Nanobody variants against a PRC-barrel domain-containing protein

The target is a PRC-barrel domain-containing protein from Pseudonocardiaceae: MDRAAVDRLYDCDVLDRHGRPIGPVAELWVADGRPLWATVRRDGGPTLVPIRGAQVRDRRLVVPVEKREVENAPRVGGRELSEAEQAELYEHYGLRLPEQRLVRYERSTGVSAPTSRPSRRARRPRR

The starting binder is a nanobody, numbered sequentially rather than by an antibody scheme: QGQLVESGGGLVQPGGSLRLSCADAGDTFSLNTMAWYRQAPGKERELVARIDIFGSADYADFVKGRFTISRDNAKSTLYLQMNSLKPEDTAMYYCARLRVTIRGYSVSYWGQGTRVTVSA

This is the structural model for those sequences.
Amino acid sequence: MDRAAVDRLYDCDVLDRHGRPIGPVAELWVADGRPLWATVRRDGGPTLVPIRGAQVRDRRLVVPVEKREVENAPRVGGRELSEAEQAELYEHYGLRLPEQRLVRYERSTGVSAPTSRPSRRARRPRR
Amino acid sequence: QGQLVESGGGLVQPGGSLRLSCADAGDTFSLNTMAWYRQAPGKERELVARIDIFGSADYADFVKGRFTISRDNAKSTLYLQMNSLKPEDTAMYYCARLRVTIRGYSVSYWGQGTRVTVSA
């Protein structure tokens, strides 16, 4: 999945498998370059939800879990997930714990050189 | 709504390989979990493999590493690479678009199928 497609997930509200609202996407967590978890903003605080197997419809991310599971999920999440926190999340949702660590997805800031061109005899820009 | 059109089936010897393709004519391919199912004569359709919108795949136990599902969202095309084919793999192979449901997934749309025959 390319970066533009991943960045669009931040515009999504997360729904459970019954279409119940869970909350908007705040953060994404990746392993092996694939988004596998989202942090959603909720009453009661930010909560991680597995997104493997989700589908997108009209900026809604429908996940294959129930809202009650999310409401009862471990409250974890800072800049990183510890091994213990990751294991707790996988156990709660009944998922097999992978060996890879989840890392926060870093959105692109689009850093580039200023756009002004001082000369009509353009040189190839430095890369 | 968009049609799913499979291709790449055919007759192959045991141990051979085939690559199935499924073109999705709709505009929502990248938003859906996609799957391959198969049906041998007189048997029920069974899941072969599925792949979510992020590229994470699940395989039926009988695949045992012989098949690989993949997708190309830019071309709206689903693939199944089938290696080490056995006579037991003889079936109609169907591309399917899935929906999330209470029990996991259901098929929202079936392709017409492509036949794979593995025989000497």

All structures and effects on binding described here come from computation, not measurement.

Step 1. The backbone of Thr101, in the binder's CDR3 loop, forms a hydrogen bond with target Arg17. What does Thr101→Trp do?

Prediction: Binding is reduced in the model relative to the starting design. The variant has no reliable placement on the target, so its contacts are unknown. A bulky indole may be hard to accommodate in this part of the loop. Thr101 stays.

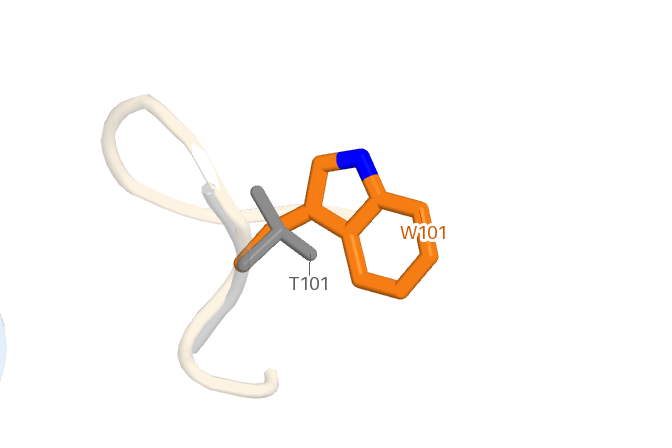
Thr101→Trp, with the old side chain gray and the new one orange; target residues, blue in close-ups, are too distant to be drawn here. Dashes in these pictures mark polar contacts in a single prediction; the text goes by what most predictions agree on, which may be fewer bonds.

Step 2. Binder Gly55, in CDR2, hydrogen-bonds through its backbone to target Arg34. How does Gly55→Glu compare?

Prediction: Modelled binding is essentially unchanged. Glu55 keeps the backbone bond and forms no salt bridge with the arginine, which may explain why the added charge brings nothing. The edit is not carried forward.

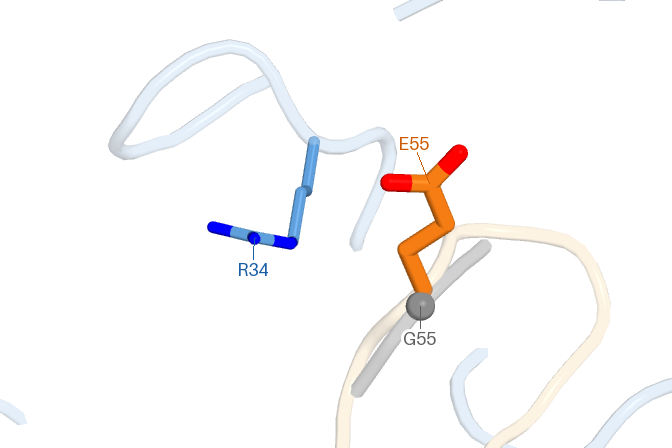
Gly55→Glu beside target Arg34.

Step 3. Phe54 in the binder's CDR2 rests against target Met1, Leu9, Pro35 and Ile51. What follows from Phe54→Tyr?

Prediction: The edit is expected to destabilize the complex greatly, and no dependable binding geometry emerges. Tyrosine adds only a hydroxyl, but these nonpolar neighbours probably offer little to replace the water it would lose on burial. Phe54 is retained.

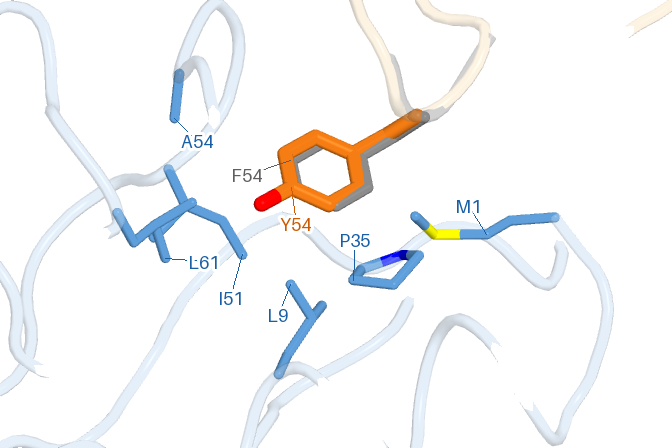
Phe54→Tyr laid onto the earlier design's pose, with target Met1, Leu9, Pro35, Ile51, Ala54 and Leu61.

Step 4. Binder Val100, in CDR3, sits among target Arg17, Gln55, Val62 and Pro64. What is the effect of Val100→Trp?

Prediction: Computed affinity decreases sharply, and the model cannot place the binder with confidence. A space that suits a compact valine is probably too small for tryptophan's fused rings. Val100 stays.

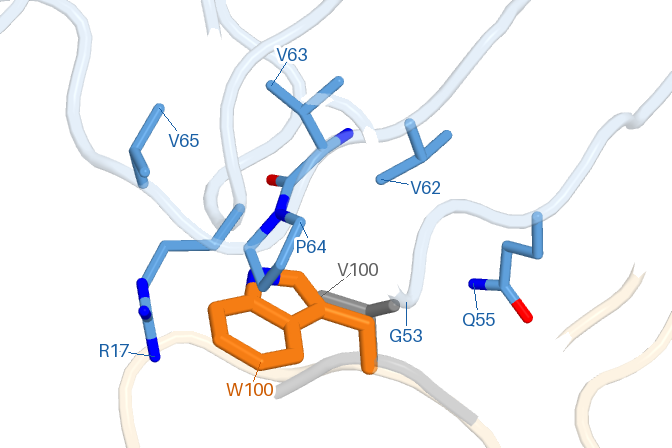
Val100→Trp overlaid on the earlier pose, with target residues including Arg17, Gln55, Val62 and Pro64.

Step 5. Ile53 in the binder's CDR2 only grazes target Met1, Ala54 and Val56. How does Ile53→Ser fare?

Prediction: This variant is far less likely to bind, by the model, and its position on the target is uncertain. Such light contacts do not explain so large an effect; isoleucine may help shape the loop that presents binder Phe54. The edit is dropped.

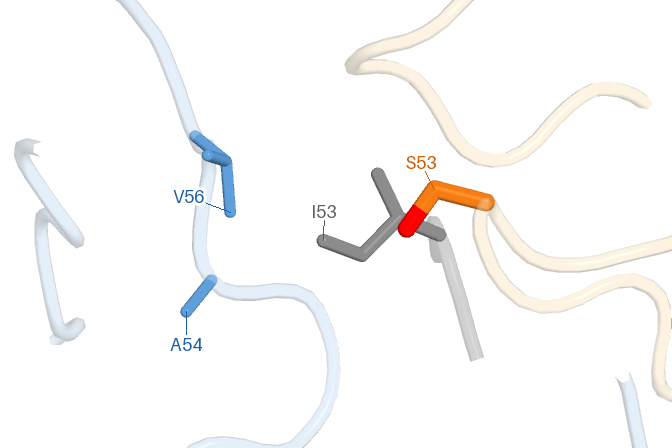
Ile53→Ser near target Ala54 and Val56.

Step 6. Binder Asp58, in CDR2, makes a salt bridge with target Arg52. What happens with Asp58→Leu?

Prediction: Modelled binding is greatly reduced, with no trustworthy arrangement of the two chains. Leucine cannot pair with arginine's positive charge, so loss of the salt bridge is the likely cause. Asp58 is kept.

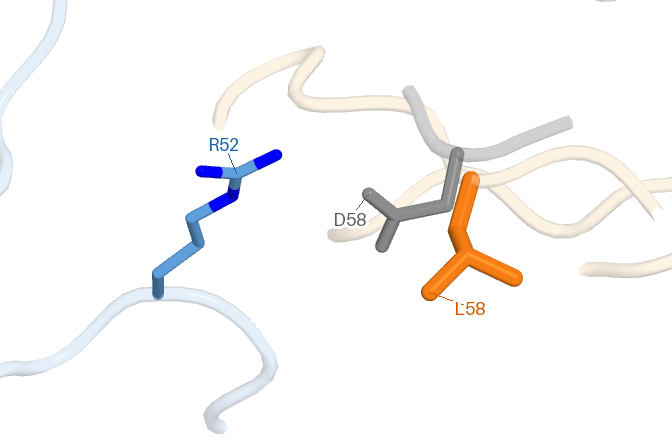
Asp58→Leu with target Arg52.

Step 7. Ser56 in the binder's CDR2 also lies against target Arg52. What does Ser56→Asn do?

Prediction: Computed affinity stays about the same. Asn56 touches the same arginine, and one small, neutral, polar side chain seems to serve as well as another. The starting sequence remains the best design so far.

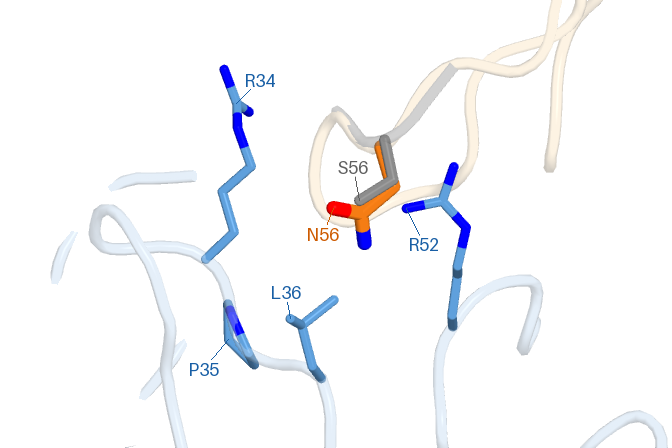
Ser56→Asn among target Arg34, Pro35, Leu36 and Arg52.

Step 8. Binder Phe54 contacts the target patch of Met1, Leu9, Pro35 and Ile51. How does Phe54→Ile compare?

Prediction: A large decrease in affinity is predicted, and the bound geometry is unresolved. Hydrophobicity alone appears insufficient here, since the shorter, branched isoleucine probably cannot cover the patch as a flat phenyl ring does. Phe54 stays.

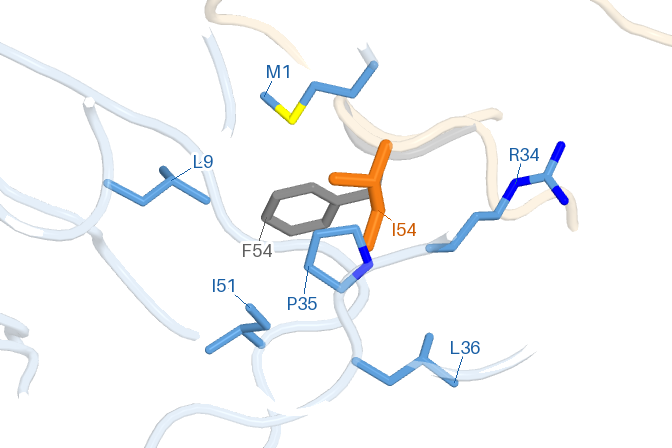
Phe54→Ile laid onto the earlier pose, with target Met1, Leu9, Arg34, Pro35, Leu36 and Ile51.

Step 9. With binder Ser56 resting on target Arg52, what is the effect of Ser56→Lys?

Prediction: By the model, binding becomes much less likely, and no convincing complex is found. Lysine would bring a positive charge close to target Arg52 and Arg34, so repulsion is a plausible reason, especially as neutral asparagine is tolerated. Serine is retained.

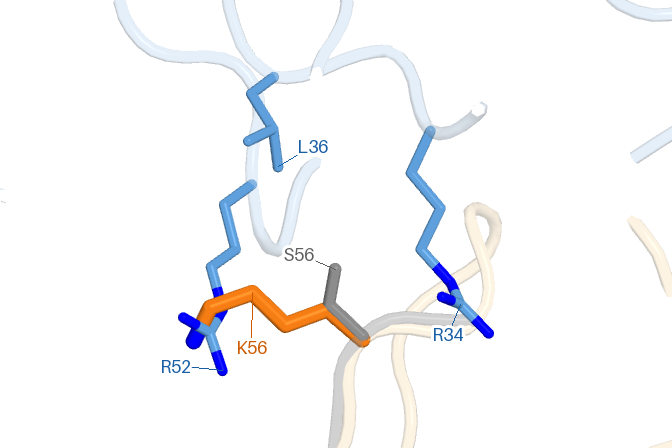
Ser56→Lys overlaid on the earlier pose, beside target Arg34, Leu36 and Arg52.

Step 10. Binder Ile53 makes only glancing contact with target Met1, Ala54 and Val56. What follows from Ile53→Glu?

Prediction: The complex is predicted to be strongly destabilized, and the binder has no well-defined placement. Serine and glutamate both fare badly, which suggests a need for nonpolar character here, though the contacts alone do not show why. Ile53 stays.

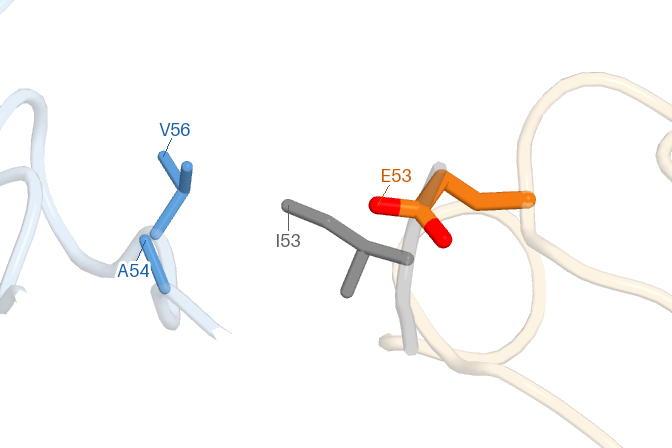
Ile53→Glu near target Ala54 and Val56.

Step 11. Ile102 in the binder's CDR3 leans on target His18. How does Ile102→Pro fare?

Prediction: Modelled binding is improved. Pro102 keeps the His18 contact, and its backbone gains a hydrogen bond with target Arg17. Proline's ring restricts the backbone and may hold the loop in a shape that suits this target surface. The variant becomes the best design so far.

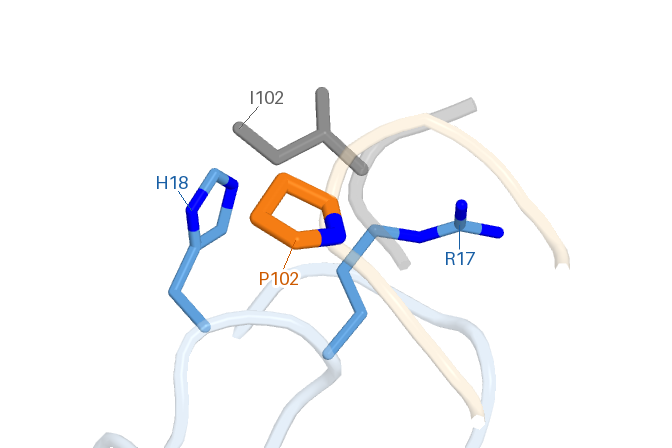
Ile102→Pro with target Arg17 and His18.

Step 12. In the design carrying Pro102, binder Ser56 still touches target Arg52. What happens with Ser56→Gly?

Prediction: Computed affinity decreases. Gly56 only brushes target Arg34 and Arg52. Removing the side chain gives up some packing and may also loosen CDR2, so either could account for the loss. Ser56 is kept.

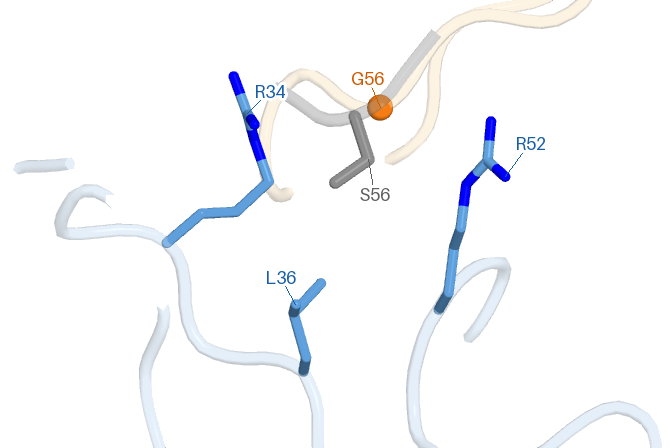
Ser56→Gly beside target Arg34, Leu36 and Arg52.

Step 13. With proline next to it, binder Thr101 now makes only faint contact with target Arg17. What does Thr101→Tyr do?

Prediction: The model makes this design far less likely to bind and gives no reliable picture of its interface. Together with the tryptophan result, this suggests that large aromatic side chains interfere with the shape CDR3 needs. The edit is set aside.

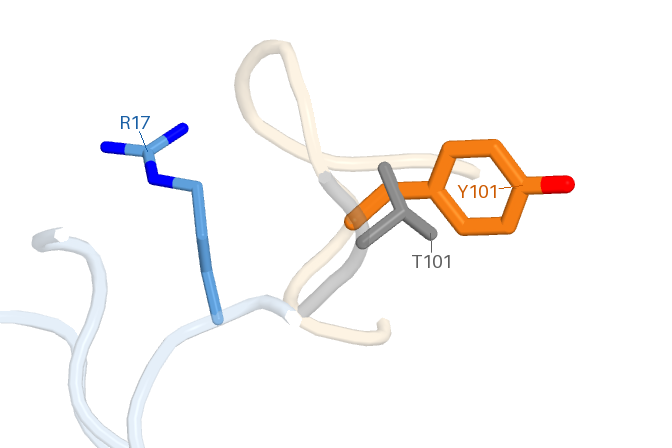
Thr101→Tyr near target Arg17.

Step 14. Starting from the same light contact between binder Thr101 and target Arg17, how does Thr101→Gly compare?

Prediction: The edit is expected to stabilize the complex. Gly101 itself still hardly reaches Arg17, but binder Tyr105 gains packing against target Gly53. The benefit is probably indirect, with glycine's backbone freedom letting CDR3 settle against the target. The best design so far now carries Gly101 and Pro102.

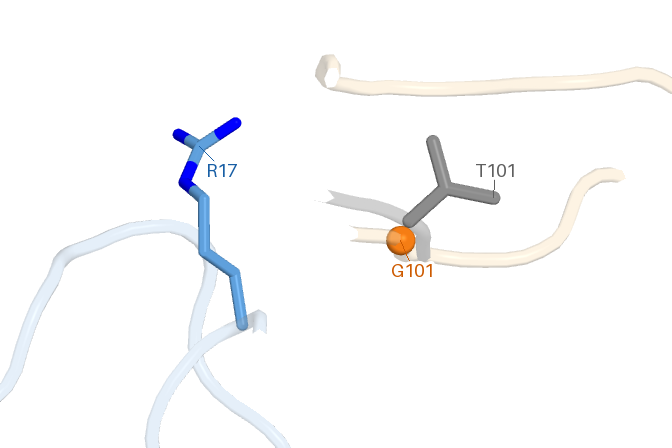
Thr101→Gly near target Arg17.

Step 15. In this design, Asn32 in the binder's CDR1 hydrogen-bonds to target Gln55. What is the effect of Asn32→His?

Prediction: Binding is reduced in the model. His32 holds no consistent contact with the target. Although histidine can form hydrogen bonds, its ring probably cannot reproduce the geometry of the smaller amide. Asn32 stays.

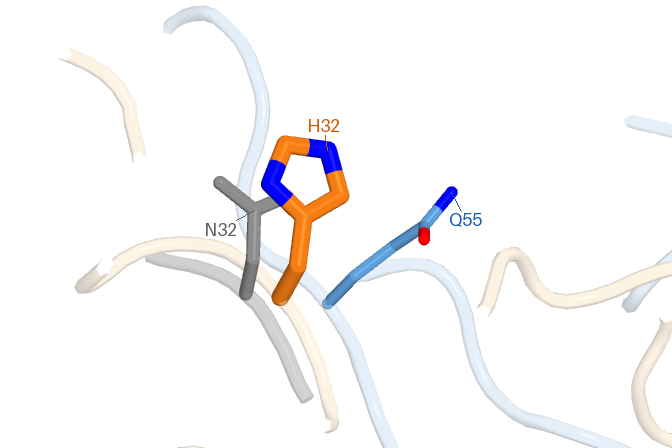
Asn32→His with target Gln55.

Step 16. Binder Phe54 packs against target Met1, Leu9, Pro35 and Ile51, and its backbone now also hydrogen-bonds to target Arg34. How does Phe54→Trp fare?

Prediction: Computed affinity decreases steeply. Trp54 keeps Leu9, Pro35 and the Arg34 bond but loses its packing with Met1 and Ile51. The backbone-to-backbone hydrogen bond between binder Leu31 and target Val56 also disappears, suggesting that the larger ring shifts the binder out of register. Phe54 is retained.

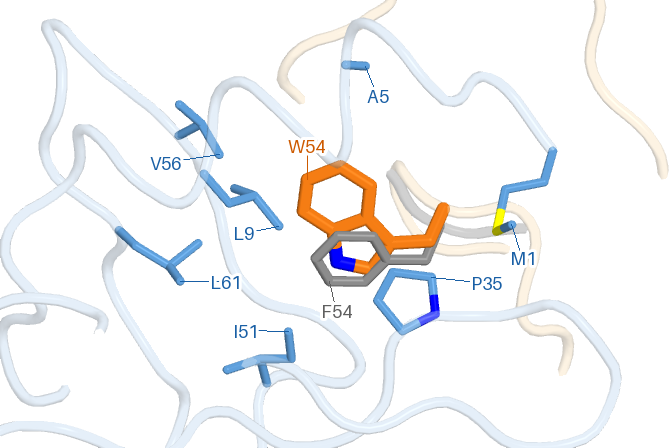
Phe54→Trp among target residues including Met1, Leu9, Pro35, Ile51 and Val56.

Step 17. Binder Ser56 has target Arg52 as its packing partner. What follows from Ser56→Tyr?

Prediction: Modelled binding is about unchanged. Tyr56 lies against target Arg34, Leu36 and Arg52 and hydrogen-bonds to the backbone of Arg34, while binder Phe54 loses its own backbone bond to that residue. The gains and the loss may cancel. The edit is not carried forward.

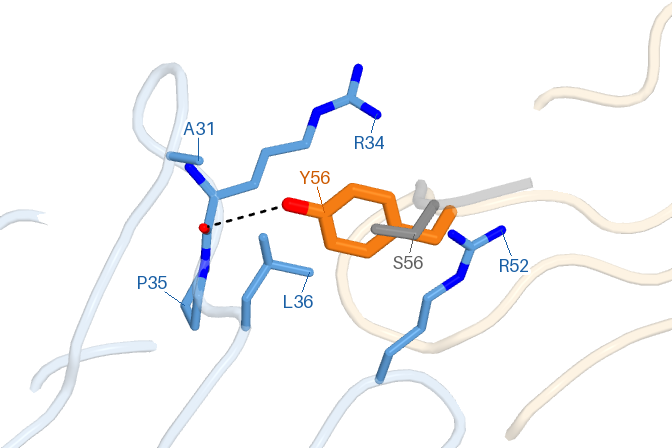
Ser56→Tyr with target Ala31, Arg34, Pro35, Leu36 and Arg52.

Step 18. Thr33 in the binder's CDR1 lightly touches target Gly53 and Ala54. What happens with Thr33→Val?

Prediction: Affinity is predicted to increase. Val33 skims the same residues and also target Gln55, a difference too small to explain the result. Replacing a hydroxyl with a methyl at similar size may suit a partly buried position. The edit is kept.

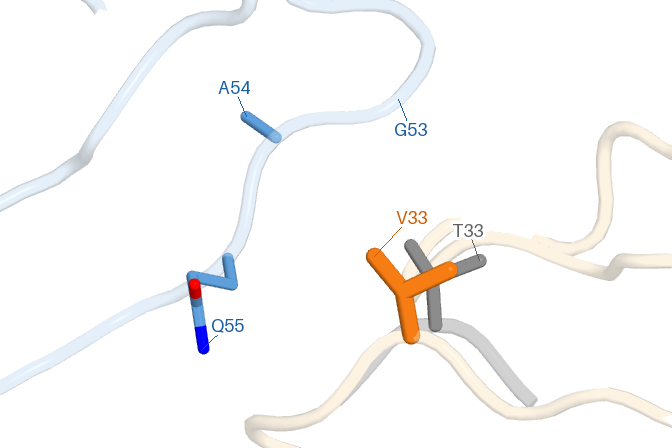
Thr33→Val beside target Gly53, Ala54 and Gln55.

The best design overall combines Thr33→Val, Thr101→Gly and Ile102→Pro. Its predicted binding is greatly improved over the start, and its interface is modelled with confidence.

Its sequence is: QGQLVESGGGLVQPGGSLRLSCADAGDTFSLNVMAWYRQAPGKERELVARIDIFGSADYADFVKGRFTISRDNAKSTLYLQMNSLKPEDTAMYYCARLRVGPRGYSVSYWGQGTRVTVSA

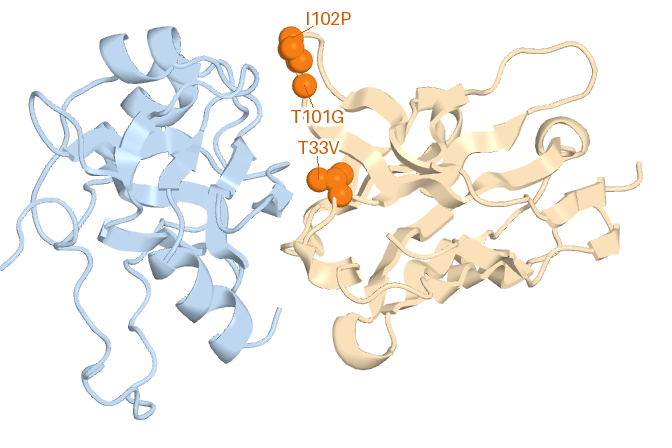
The whole final complex, with the target pale blue, the binder pale orange and the side chains that differ from the start as orange spheres.

For this target, the predictions favor a closely fitted CDR2. Binder position 54 needs phenylalanine against target Met1, Leu9, Pro35 and Ile51; tyrosine, isoleucine and tryptophan all fare far worse. The binder also does best with nonpolar Ile53, which rests on target Met1 in the final complex, and with Asp58 paired to target Arg52. Binder position 56 accepts neutral serine, asparagine or tyrosine, while glycine and especially lysine are disfavored. Position 55 bonds through its backbone and tolerates glutamate.

In the binder's CDR3, the predictions favor compact Val100 among target Arg17, Gln55, Val62 and Pro64, followed by glycine at 101 and proline at 102. Pro102 still packs against target His18 in the final complex, although its bond to Arg17 does not persist. Tryptophan at 100 and large aromatics at 101 are best avoided.

In the binder's CDR1, the model prefers asparagine to histidine at 32 and valine to threonine at 33. The final interface also retains hydrogen bonds to the target's backbone, from binder Leu31 to Val56 and from binder Asp52 and Tyr105 to Gly53, though no edit tests those positions. Overall, the predictions favor preserving the phenyl ring and the salt bridge while adjusting the neighbouring loops with small residues.